Researcher: The target is a Pvc16 N-terminal domain-containing protein from Bacillota: MSYTAIADVSQSLTKLFRNTLSPEPIKKKENIGLCSPAEKGDFQLSLYLYNIEESGEFRQNIMIEMNDGSQKYPPKVFYLYYLLTAYSTADIKSKALDEHKILGKAIQILHDNQILSGSMLEGQLRNTDQEIRIETKNLSYDEMMRIWHFNDIPYSLSVAYKVGPIYIESTKFKKPPRVIKSSIKILRSDK

The starting design is an 88-residue minibinder: GARYRIIISYLYEGAKGPIVYEAEITERQAKELRRVLRKMLAAKSKRELRAAVRSLRPEKLSEKEAEKAGFLLEMIFQILANQRGPND

Co-folded model of the target and the binder:
């Protein structure tokens, strides 16, 4: 069950930041939220989901056999990529340092909460045993330029995070043909 | 250390060719996966097959290594269980 899983992760991260970055260094919880930098409004910290990537590593095509003999499609597994951006309303001489302090603490919070699980999860994810890992995503210059495609918006200091794995389960049951042959090999890869 | 990869291939009845999954694995993962796979291939029932999967020793692996090894073993379980059919 979980077409909501992506939204639930976004809400979980937002709640984490609101509970840890307010009131210090961000006075109002409402100034922390989900938006693109182009839509920042009054935000001092924005979380922007800029890419969703299916896991090649955890992809499988084999059906899952249920107790009653029916078969269910395997879950799809995704990684979520967020851009975390800090903004300050301070005057020009203080603005950059303020943004650095906000972003620094946000980085620290994610470092201290690298696994989202249990009560940290929102929505339907809360009722699962899922453990969702948070990792810094190092962006190349080209990758950052592609993400920052907001025409009238100057670049604001950002850091990217890879979050997952996220499982989205099928609700469809089928009776596919049987596997008639299989082979599993573990080989040494000498280069 | 040495580099390893796992190749998992399965053919559905009536298909023109097999489905192939391939991934790089660490030497530690290869060692554990070989041990568990031997038990899985010797299993006489789905119950024994599941027991073999559960014999994975995550303490021999890092957290990421154990997660991937678990995923691979679950994939292999589903393939082998499907091959046995619903009344094993």
């Amino acid at each position: 069950m979980s077409y909501t899983a992506i939204a639930d992760v976004s809400q979980s991260l937002t709640k984490l930041f609101r509970n840890t970055l307010s009131p210090e260094p961000i006075k109002k919880k409402e100034n922390i939220g989900l938006c693109s930098p182009a839509e920042k409004g009054d935000f001092q910290l924005s979380l922007y989901l800029y890419n969703i990537e299916e896991s090649g590593e955890f992809r499988q095509n084999i059906m899952i056999e249920m107790n009653d003999g029916s078969q269910k499609y395997p879950p799809k597994v995704f990684y979520l990529y967020y851009l975390l951006t800090a903004y300050s309303t301070a005057d020009i001489k203080s603005k950059a340092l303020d943004e650095h302090k906000i972003l620094g603490k946000a980085i620290q919070i994610l470092h201290d909460n690298q696994i989202l699980s249990g009560s940290m999860l929102e929505g339907q994810l809360r009722n699962t045993d899922q453990e969702i890992r948070i990792e810094t995503k190092n962006l190349s210059y080209d990758e950052m330029m592609r993400i920052w495609h907001f025409n009238d918006i100057p670049y604001s200091l950002s850091v990217a995070y890879k979050v997952g794995p996220i499982y989205i389960e099928s609700t469809k049951f089928k009776k596919p043909p049987r596997v008639i042959k299989s082979s599993i090999k573990i080989l040494r890869s000498d280069k | 250390g040495a580099r390893y990869r796992i190749i998992i291939s399965y053919l559905y009845e009536g298909a023109k060719g097999p489905i192939v999954y391939e991934a790089e694995i660490t030497e530690r993962q290869a060692k554990e996966l070989r041990r568990v796979l031997r038990k899985m291939l010797a299993a006489k029932s789905k119950r024994e097959l599941r027991a073999a999967v559960r014999s994975l020793r995550p303490e021999k692996l890092s957290e990421k290594e154990a997660e991937k090894a678990g995923f691979l073993l679950e994939m292999i379980f589903q393939i082998l269980a499907n091959q046995r059919g619903p009344n094993d």

Where does it sit?

Modeller: Its first strand pairs with the target's strand from Ile180 to Arg188, and its third helix lies against target Phe58, Ile62 and Val179. Every structure and binding effect here is a computed prediction, with no assay behind it.

Researcher: Take binder Tyr12 to Val, Tyr21 to Arg and Arg34 to Ile. Tyr12 touches target Ile62, Pro177 and Val179; the others hydrogen-bond to the target backbone at Glu57 and Ile186, respectively. Would this mutant beat the start?

Modeller: Probably not; they are predicted to be even. Val12 keeps only Pro177 and both hydrogen bonds go, suggesting neither is essential. The start remains the baseline, which changes only when a mutant improves on it.

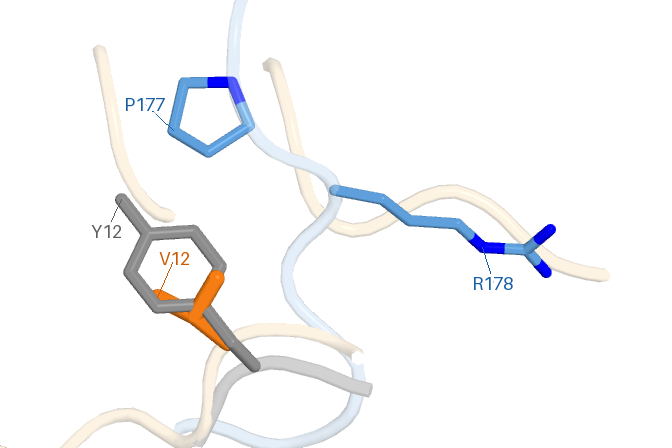
Tyr12 to Val near target Pro177 and Arg178, with the old side chain gray, the new one orange and target residues blue. Only one of the repeated predictions is pictured each time, with dashes for its possible hydrogen bonds; a bond that most other predictions lack is treated as absent in the text.

Researcher: Next are Ile6 to Tyr, Glu13 to Tyr, Tyr21 to Ser and Glu67 to Tyr. Ile6 rests on target Ile184 and Ile186, Glu13 pairs with Arg178's backbone, and Glu67 salt-bridges Arg133. How would you characterise binding?

Modeller: Essentially unchanged, in the prediction. Tyr6 and Tyr67 only graze the target and Ser21 makes no steady contact. Tyr13 keeps the backbone bond, which may help hold the strand.

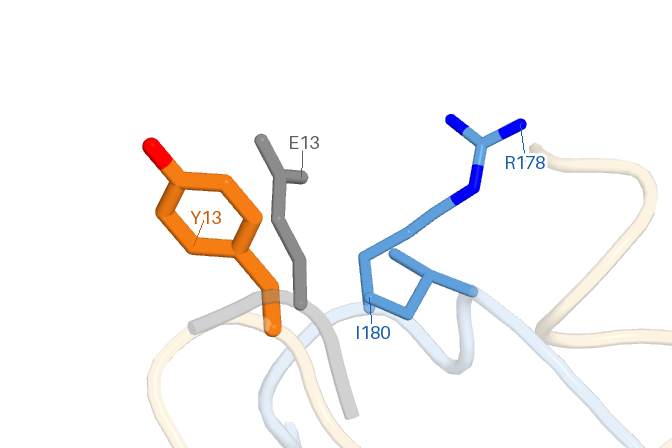
Glu13 to Tyr beside target Arg178 and Ile180.

Researcher: Binder Arg3 and Arg5 pair with the backbone of target Ser189 and Leu187, and Ile8 touches Ile184. Do Arg3 to Thr, Arg5 to Leu and Ile8 to Val weaken binding?

Modeller: No, predicted binding holds. All those contacts survive, probably because strand pairing uses main-chain atoms and valine resembles isoleucine.

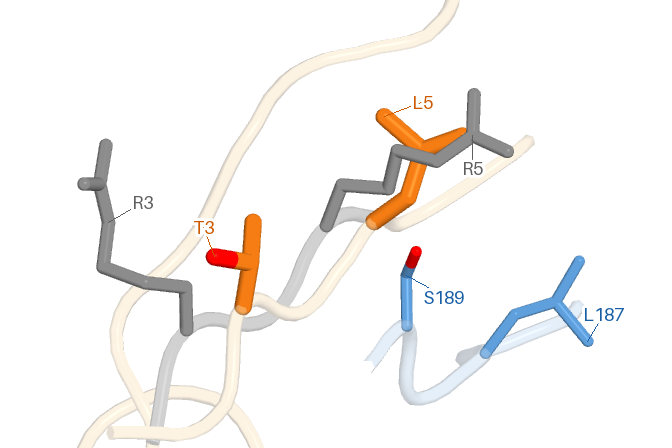
Arg3 to Thr and Arg5 to Leu along target Leu187 and Ser189.

Researcher: Gly70, in the binder's third helix, has no steady partner. Does Gly70 to Arg gain or lose affinity?

Modeller: Neither, as modelled. Arg70 lands near the like-charged target Arg133, and the binder's salt bridges from Glu63 and Lys64 disappear without evident cost.

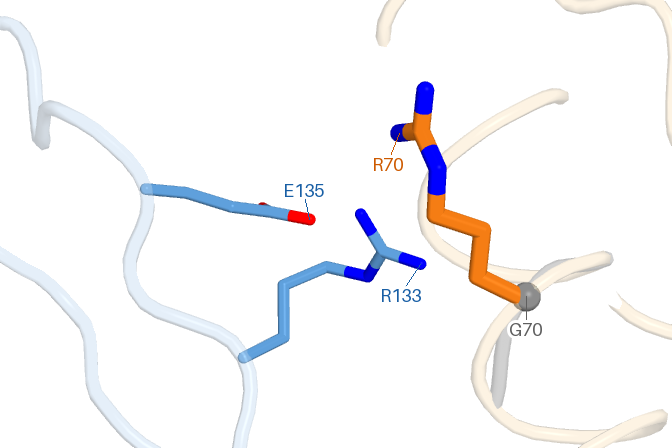
Gly70 to Arg near target Arg133 and Glu135.

Researcher: Do Arg3 to Asn, Tyr4 to Glu, Glu67 to His and Met75 to Ile make the binder stick better? Tyr4 lies on target Arg188, and Met75 brushes Arg59, Gln60 and Ile62.

Modeller: No, predicted binding stays about level. Asn3 and Glu4 retain their partners, while His67 and Ile75 lose theirs. A new salt bridge from binder Glu27 to target Arg188 may compensate.

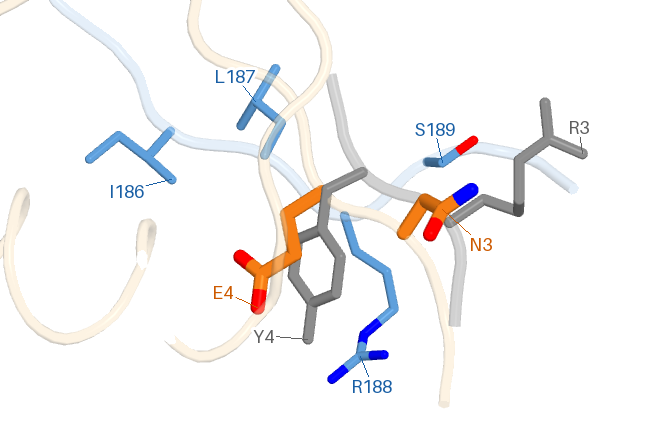
Tyr4 to Glu and Arg3 to Asn beside target Ile186 through Ser189.

Researcher: Consider Tyr12 to Glu, Arg34 to Trp, Phe71 to Met and Asn82 to Asp. Phe71 touches target Phe58 and Gln60, and Asn82 hydrogen-bonds to Arg178 and Val179. Would this beat the baseline?

Modeller: Most likely, yes, and it becomes the baseline. The pose shifts: Glu12 salt-bridges target Lys72, Met71 reaches Phe58, Pro165 and Tyr167, Trp34 covers Ile186, and Asp82 stays against Val179. Binder Gly14 and Ala15 now meet target Asn67 and Met66. That broader grip may explain the gain, though no single mutation can be credited.

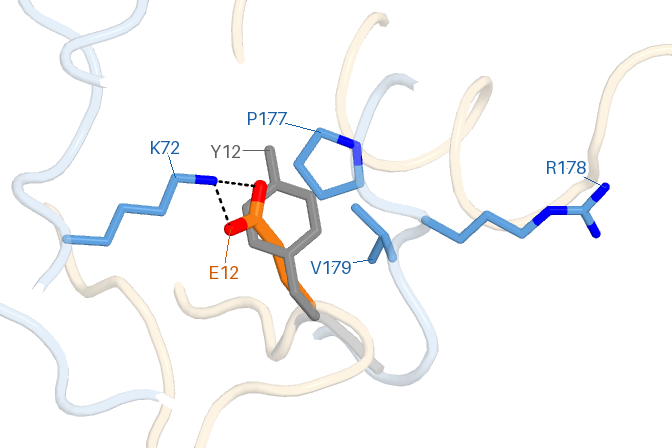
Tyr12 to Glu among target Lys72, Pro177, Arg178 and Val179.

Researcher: How would you describe Glu13 to Tyr, Gly14 to Met and Gln78 to Thr? Gly14 pairs with target Asn67's backbone, and Gln78 grazes Asp129 and Gln130.

Modeller: Predicted binding is impaired. The pose moves, Met14 and Thr78 find no steady partner, and binder Glu12 loses its salt bridge. Tyr13 keeps its backbone bond, so I suspect the loop's lost glycine flexibility, though that isn't isolated.

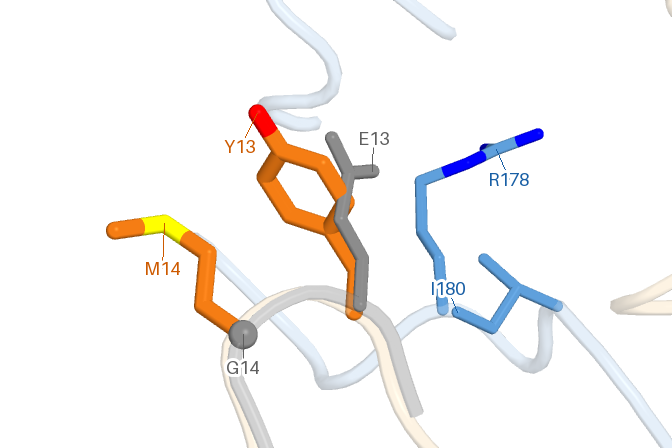
Glu13 to Tyr and Gly14 to Met, with target Arg178 and Ile180.

Researcher: Binder Tyr21 now lies on target Phe58 and Gln60 and hydrogen-bonds to Pro75's backbone. Does Tyr21 to Phe make a weaker binder?

Modeller: No, computed binding is about the same. The ring contacts all three, so the hydroxyl seems dispensable.

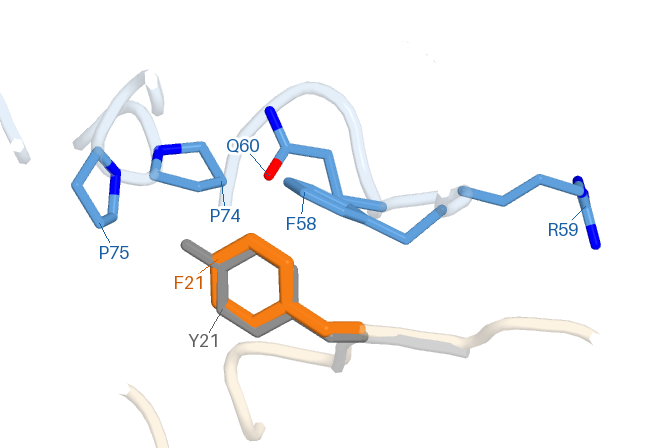
Tyr21 to Phe against target Phe58, Gln60 and Pro75.

Researcher: Glu12 to Tyr and Trp34 to Arg restore starting residues facing target Pro177 and Ile186. With Met71 to Ala, by target Phe58, and Gln78 to Asn, is affinity gained or lost?

Modeller: It is predicted to be lost. Arg34 regains its hydrogen bond, but Tyr12 cannot salt-bridge target Lys72, and Ala71 and Asn78 appear too short to reach anything. The binder's loop also releases target Glu65 through Asn67.

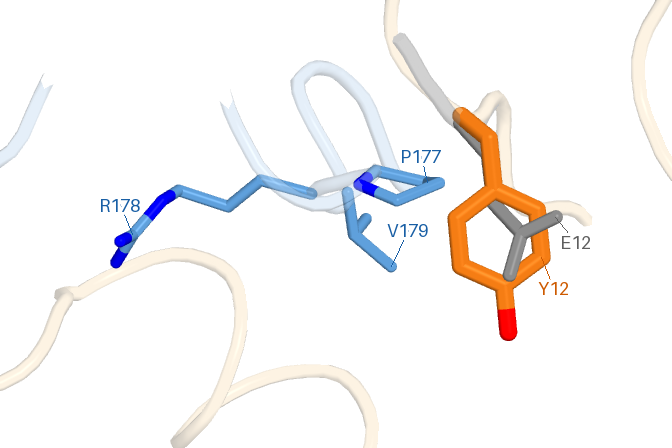
Glu12 to Tyr beside target Pro177, Arg178 and Val179.

Researcher: Now combine Tyr21 to Phe, Gly70 to Arg and Leu72 to Val. Neither Gly70 nor Leu72 steadily touches the target. Does it stick better?

Modeller: Yes, predicted binding improves, making this the baseline. Phe21 keeps its packing, Val72 meets target Phe58, and Arg70 salt-bridges Glu135, though still near Arg133. Phe21 and Arg70 were each neutral alone, Arg70 in the earlier pose, so the gain could come from Val72 or the combination.

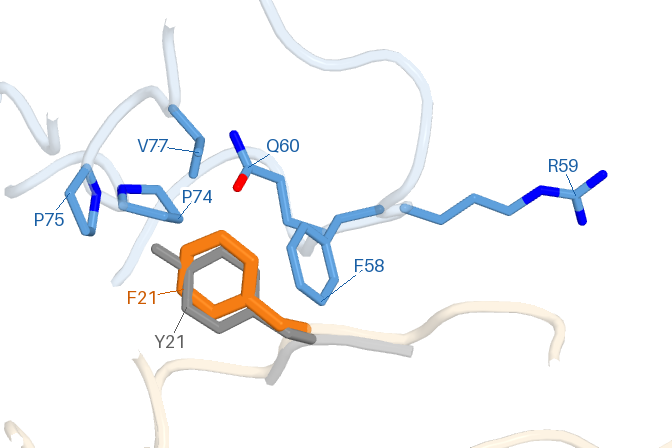
Tyr21 to Phe among target Phe58, Gln60, Pro75 and Val77.

Researcher: Binder Val20 hydrogen-bonds through its backbone to target Asn61. Would Val20 to Ile outdo the baseline?

Modeller: Probably not; the prediction is a tie. The bonding persists, and the extra methyl finds no new partner.

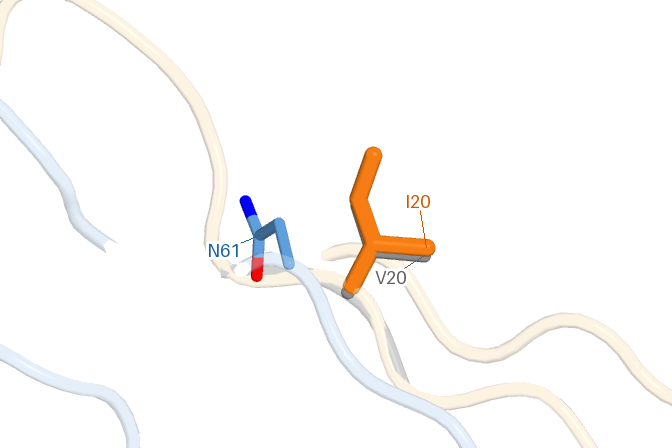
Val20 to Ile beside target Asn61.

Researcher: Characterise Tyr4 to Phe, Tyr10 to Leu, Lys46 to Glu and Arg54 to Lys. Tyr10 touches target Val179 and Ser182, while Lys46 and Arg54 salt-bridge Asp129 and Glu131.

Modeller: Modelled binding is severely impaired. Phe4 and Lys54 keep their partners and Leu10 still reaches target Val179, but Glu46 loses Asp129, plausibly through charge repulsion. The binder's loop contacts with target Glu65 through Asn67 also vanish.

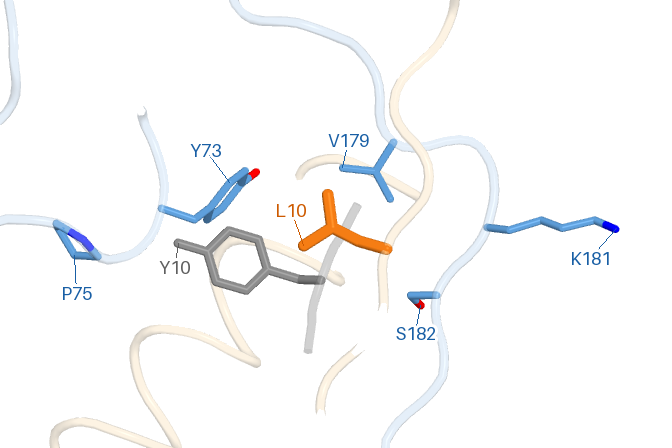
Tyr10 to Leu near target Tyr73, Val179 and Ser182.

Researcher: Do Tyr10 to Phe, Glu13 to Gln, Arg54 to Val and Ile76 to Glu weaken it? Ile76 sits against target Ile184.

Modeller: Yes, it is predicted to be much weaker. Phe10 and Gln13 preserve their contacts. The likelier costs are Val54 giving up the salt bridge to target Glu131, and Glu76 pressing a charge against nonpolar Ile184.

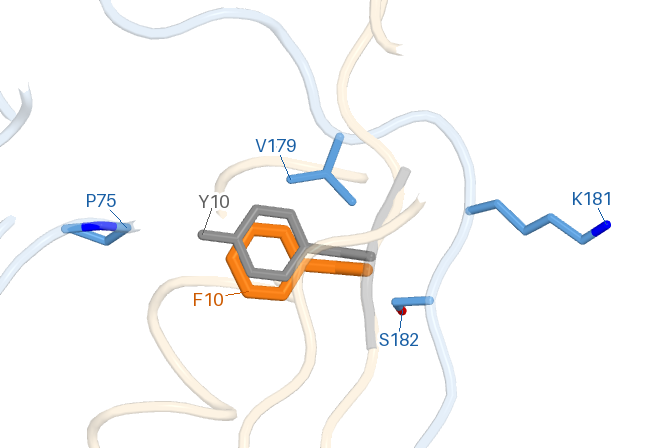
Tyr10 to Phe beside target Val179 and Ser182.

Researcher: Binder Met71 now touches target Glu57, Phe58, Tyr79, Pro165 and Tyr167. Do Glu12 to Tyr, Arg54 to Ser and Met71 to Arg gain or lose affinity?

Modeller: The expected loss is large. The pose shifts, the salt bridges to target Lys72 and Glu131 go, and Arg71 makes no steady contact. That largely nonpolar patch probably suits methionine better than a charge.

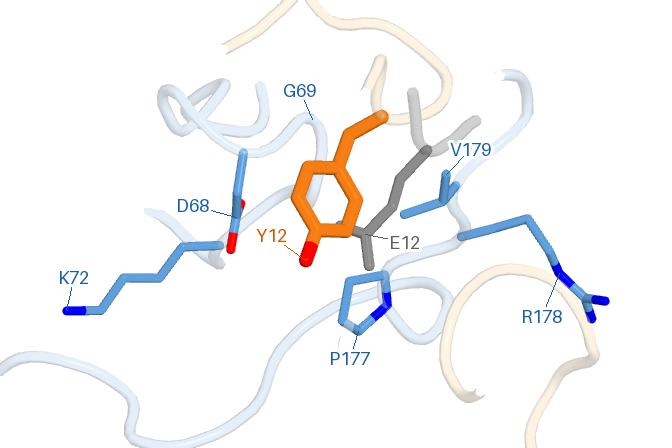
Glu12 to Tyr near target Lys72, Pro177, Arg178 and Val179.

Researcher: Do Ile8 to Tyr, Pro18 to Met, Phe21 to Asn and Glu22 to Lys help it stick? Besides Ile8 and Phe21's packing, Pro18 and Glu22 make backbone bonds to target Asn61 and Arg59.

Modeller: No, predicted binding is far worse, and the binder can't be placed reliably. Without contacts to inspect, I can only guess that Tyr8 crowds target Ile184 or that losing the Phe21 ring matters in this pose.

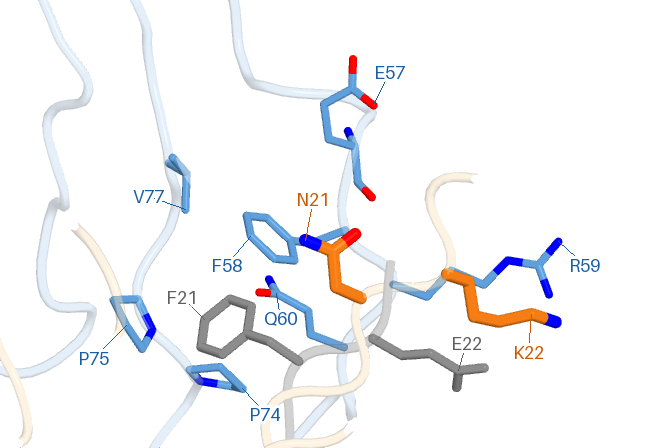
Glu22 to Lys and Phe21 to Asn, overlaid on the earlier pose near target Phe58, Arg59 and Gln60.

Researcher: Would Arg5 to Pro, Pro18 to Asp, Val20 to Ala and Arg50 to Gly beat the baseline? Arg5 pairs with target Leu187, and Arg50 bonds to Asp129 and Glu131.

Modeller: Probably not; it is predicted to fall far short, with no trustworthy pose. Proline lacks the backbone NH used in strand pairing, and glycine would forfeit a salt bridge and may loosen the helix, but the cause is unresolved.

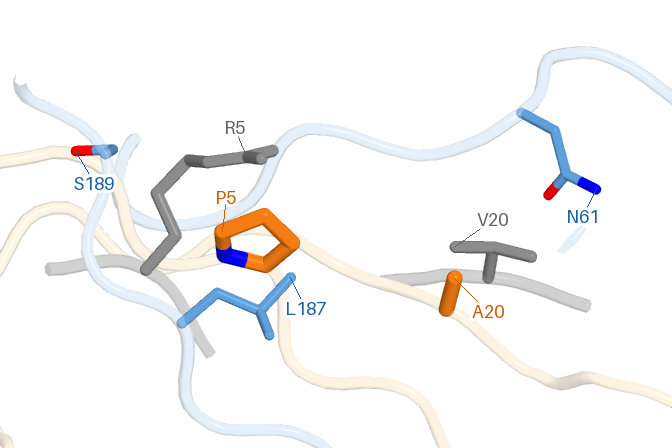
Arg5 to Pro and Val20 to Ala, overlaid on the earlier pose by target Leu187, Ser189 and Asn61.

Researcher: Binder Gln78 hydrogen-bonds to target Gln130. What is the outcome of Gln78 to Leu?

Modeller: Improved predicted binding, so it is carried forward. Leu78 nestles against target Gln130 and Tyr167, and binder Glu74 gains a hydrogen bond to target Glu131's backbone. Leucine probably covers that aromatic ring better than glutamine, or the shorter threonine and asparagine tried earlier.

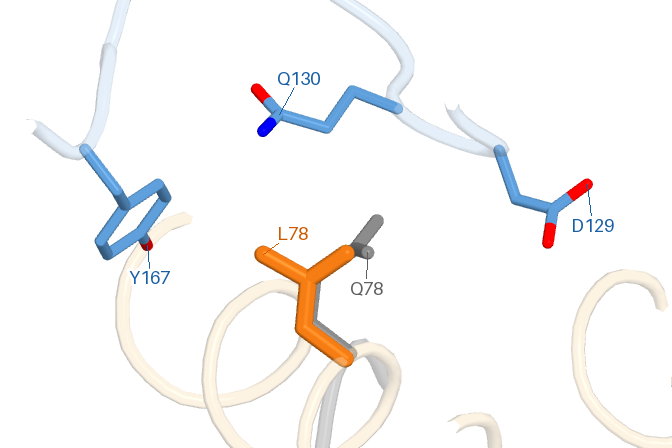
Gln78 to Leu beside target Asp129, Gln130 and Tyr167.

Researcher: Which design is best overall?

Modeller: That one, predicted to bind far better than the start. It carries Glu12, Phe21, Trp34, Arg70, Met71, Val72, Leu78 and Asp82: GARYRIIISYLEEGAKGPIVFEAEITERQAKELWRVLRKMLAAKSKRELRAAVRSLRPEKLSEKEAEKARMVLEMIFLILADQRGPND

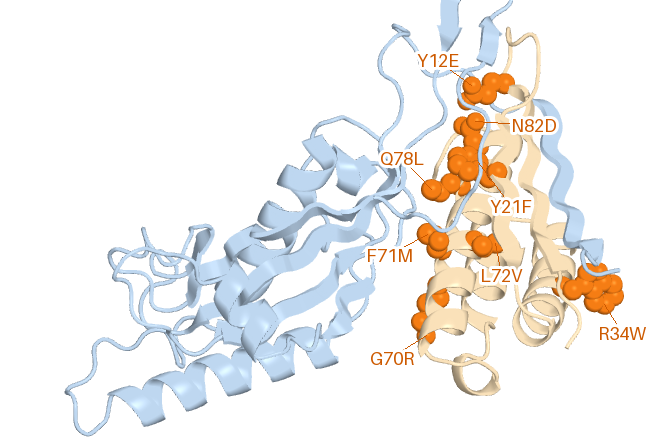
The final complex, target pale blue and binder pale orange, with side chains changed from the start as orange spheres.

Researcher: What does this target want from a binder?

Modeller: The predictions favor a first strand paired along target Arg178 to Ser189, with a second strand and loop meeting Arg59, Asn61 and Glu65 through Asn67. They favor nonpolar binder side chains: Ile8 and Ile76 on target Ile184, Phe21, Met71 and Val72 around Phe58, and Leu78 on Tyr167. Charges should complement the target: binder Glu12 for Lys72, Lys46 for Asp129, Arg50 and Arg54 for Glu131, and Arg70 for Glu135.

Binder positions 3 and 4 look tolerant. Though the evidence comes from combined mutations, the predictions argue against proline in the pairing strand, replacing Gly14, shrinking Met71, putting charge at 71 or 76, and stripping positive charge from the second helix.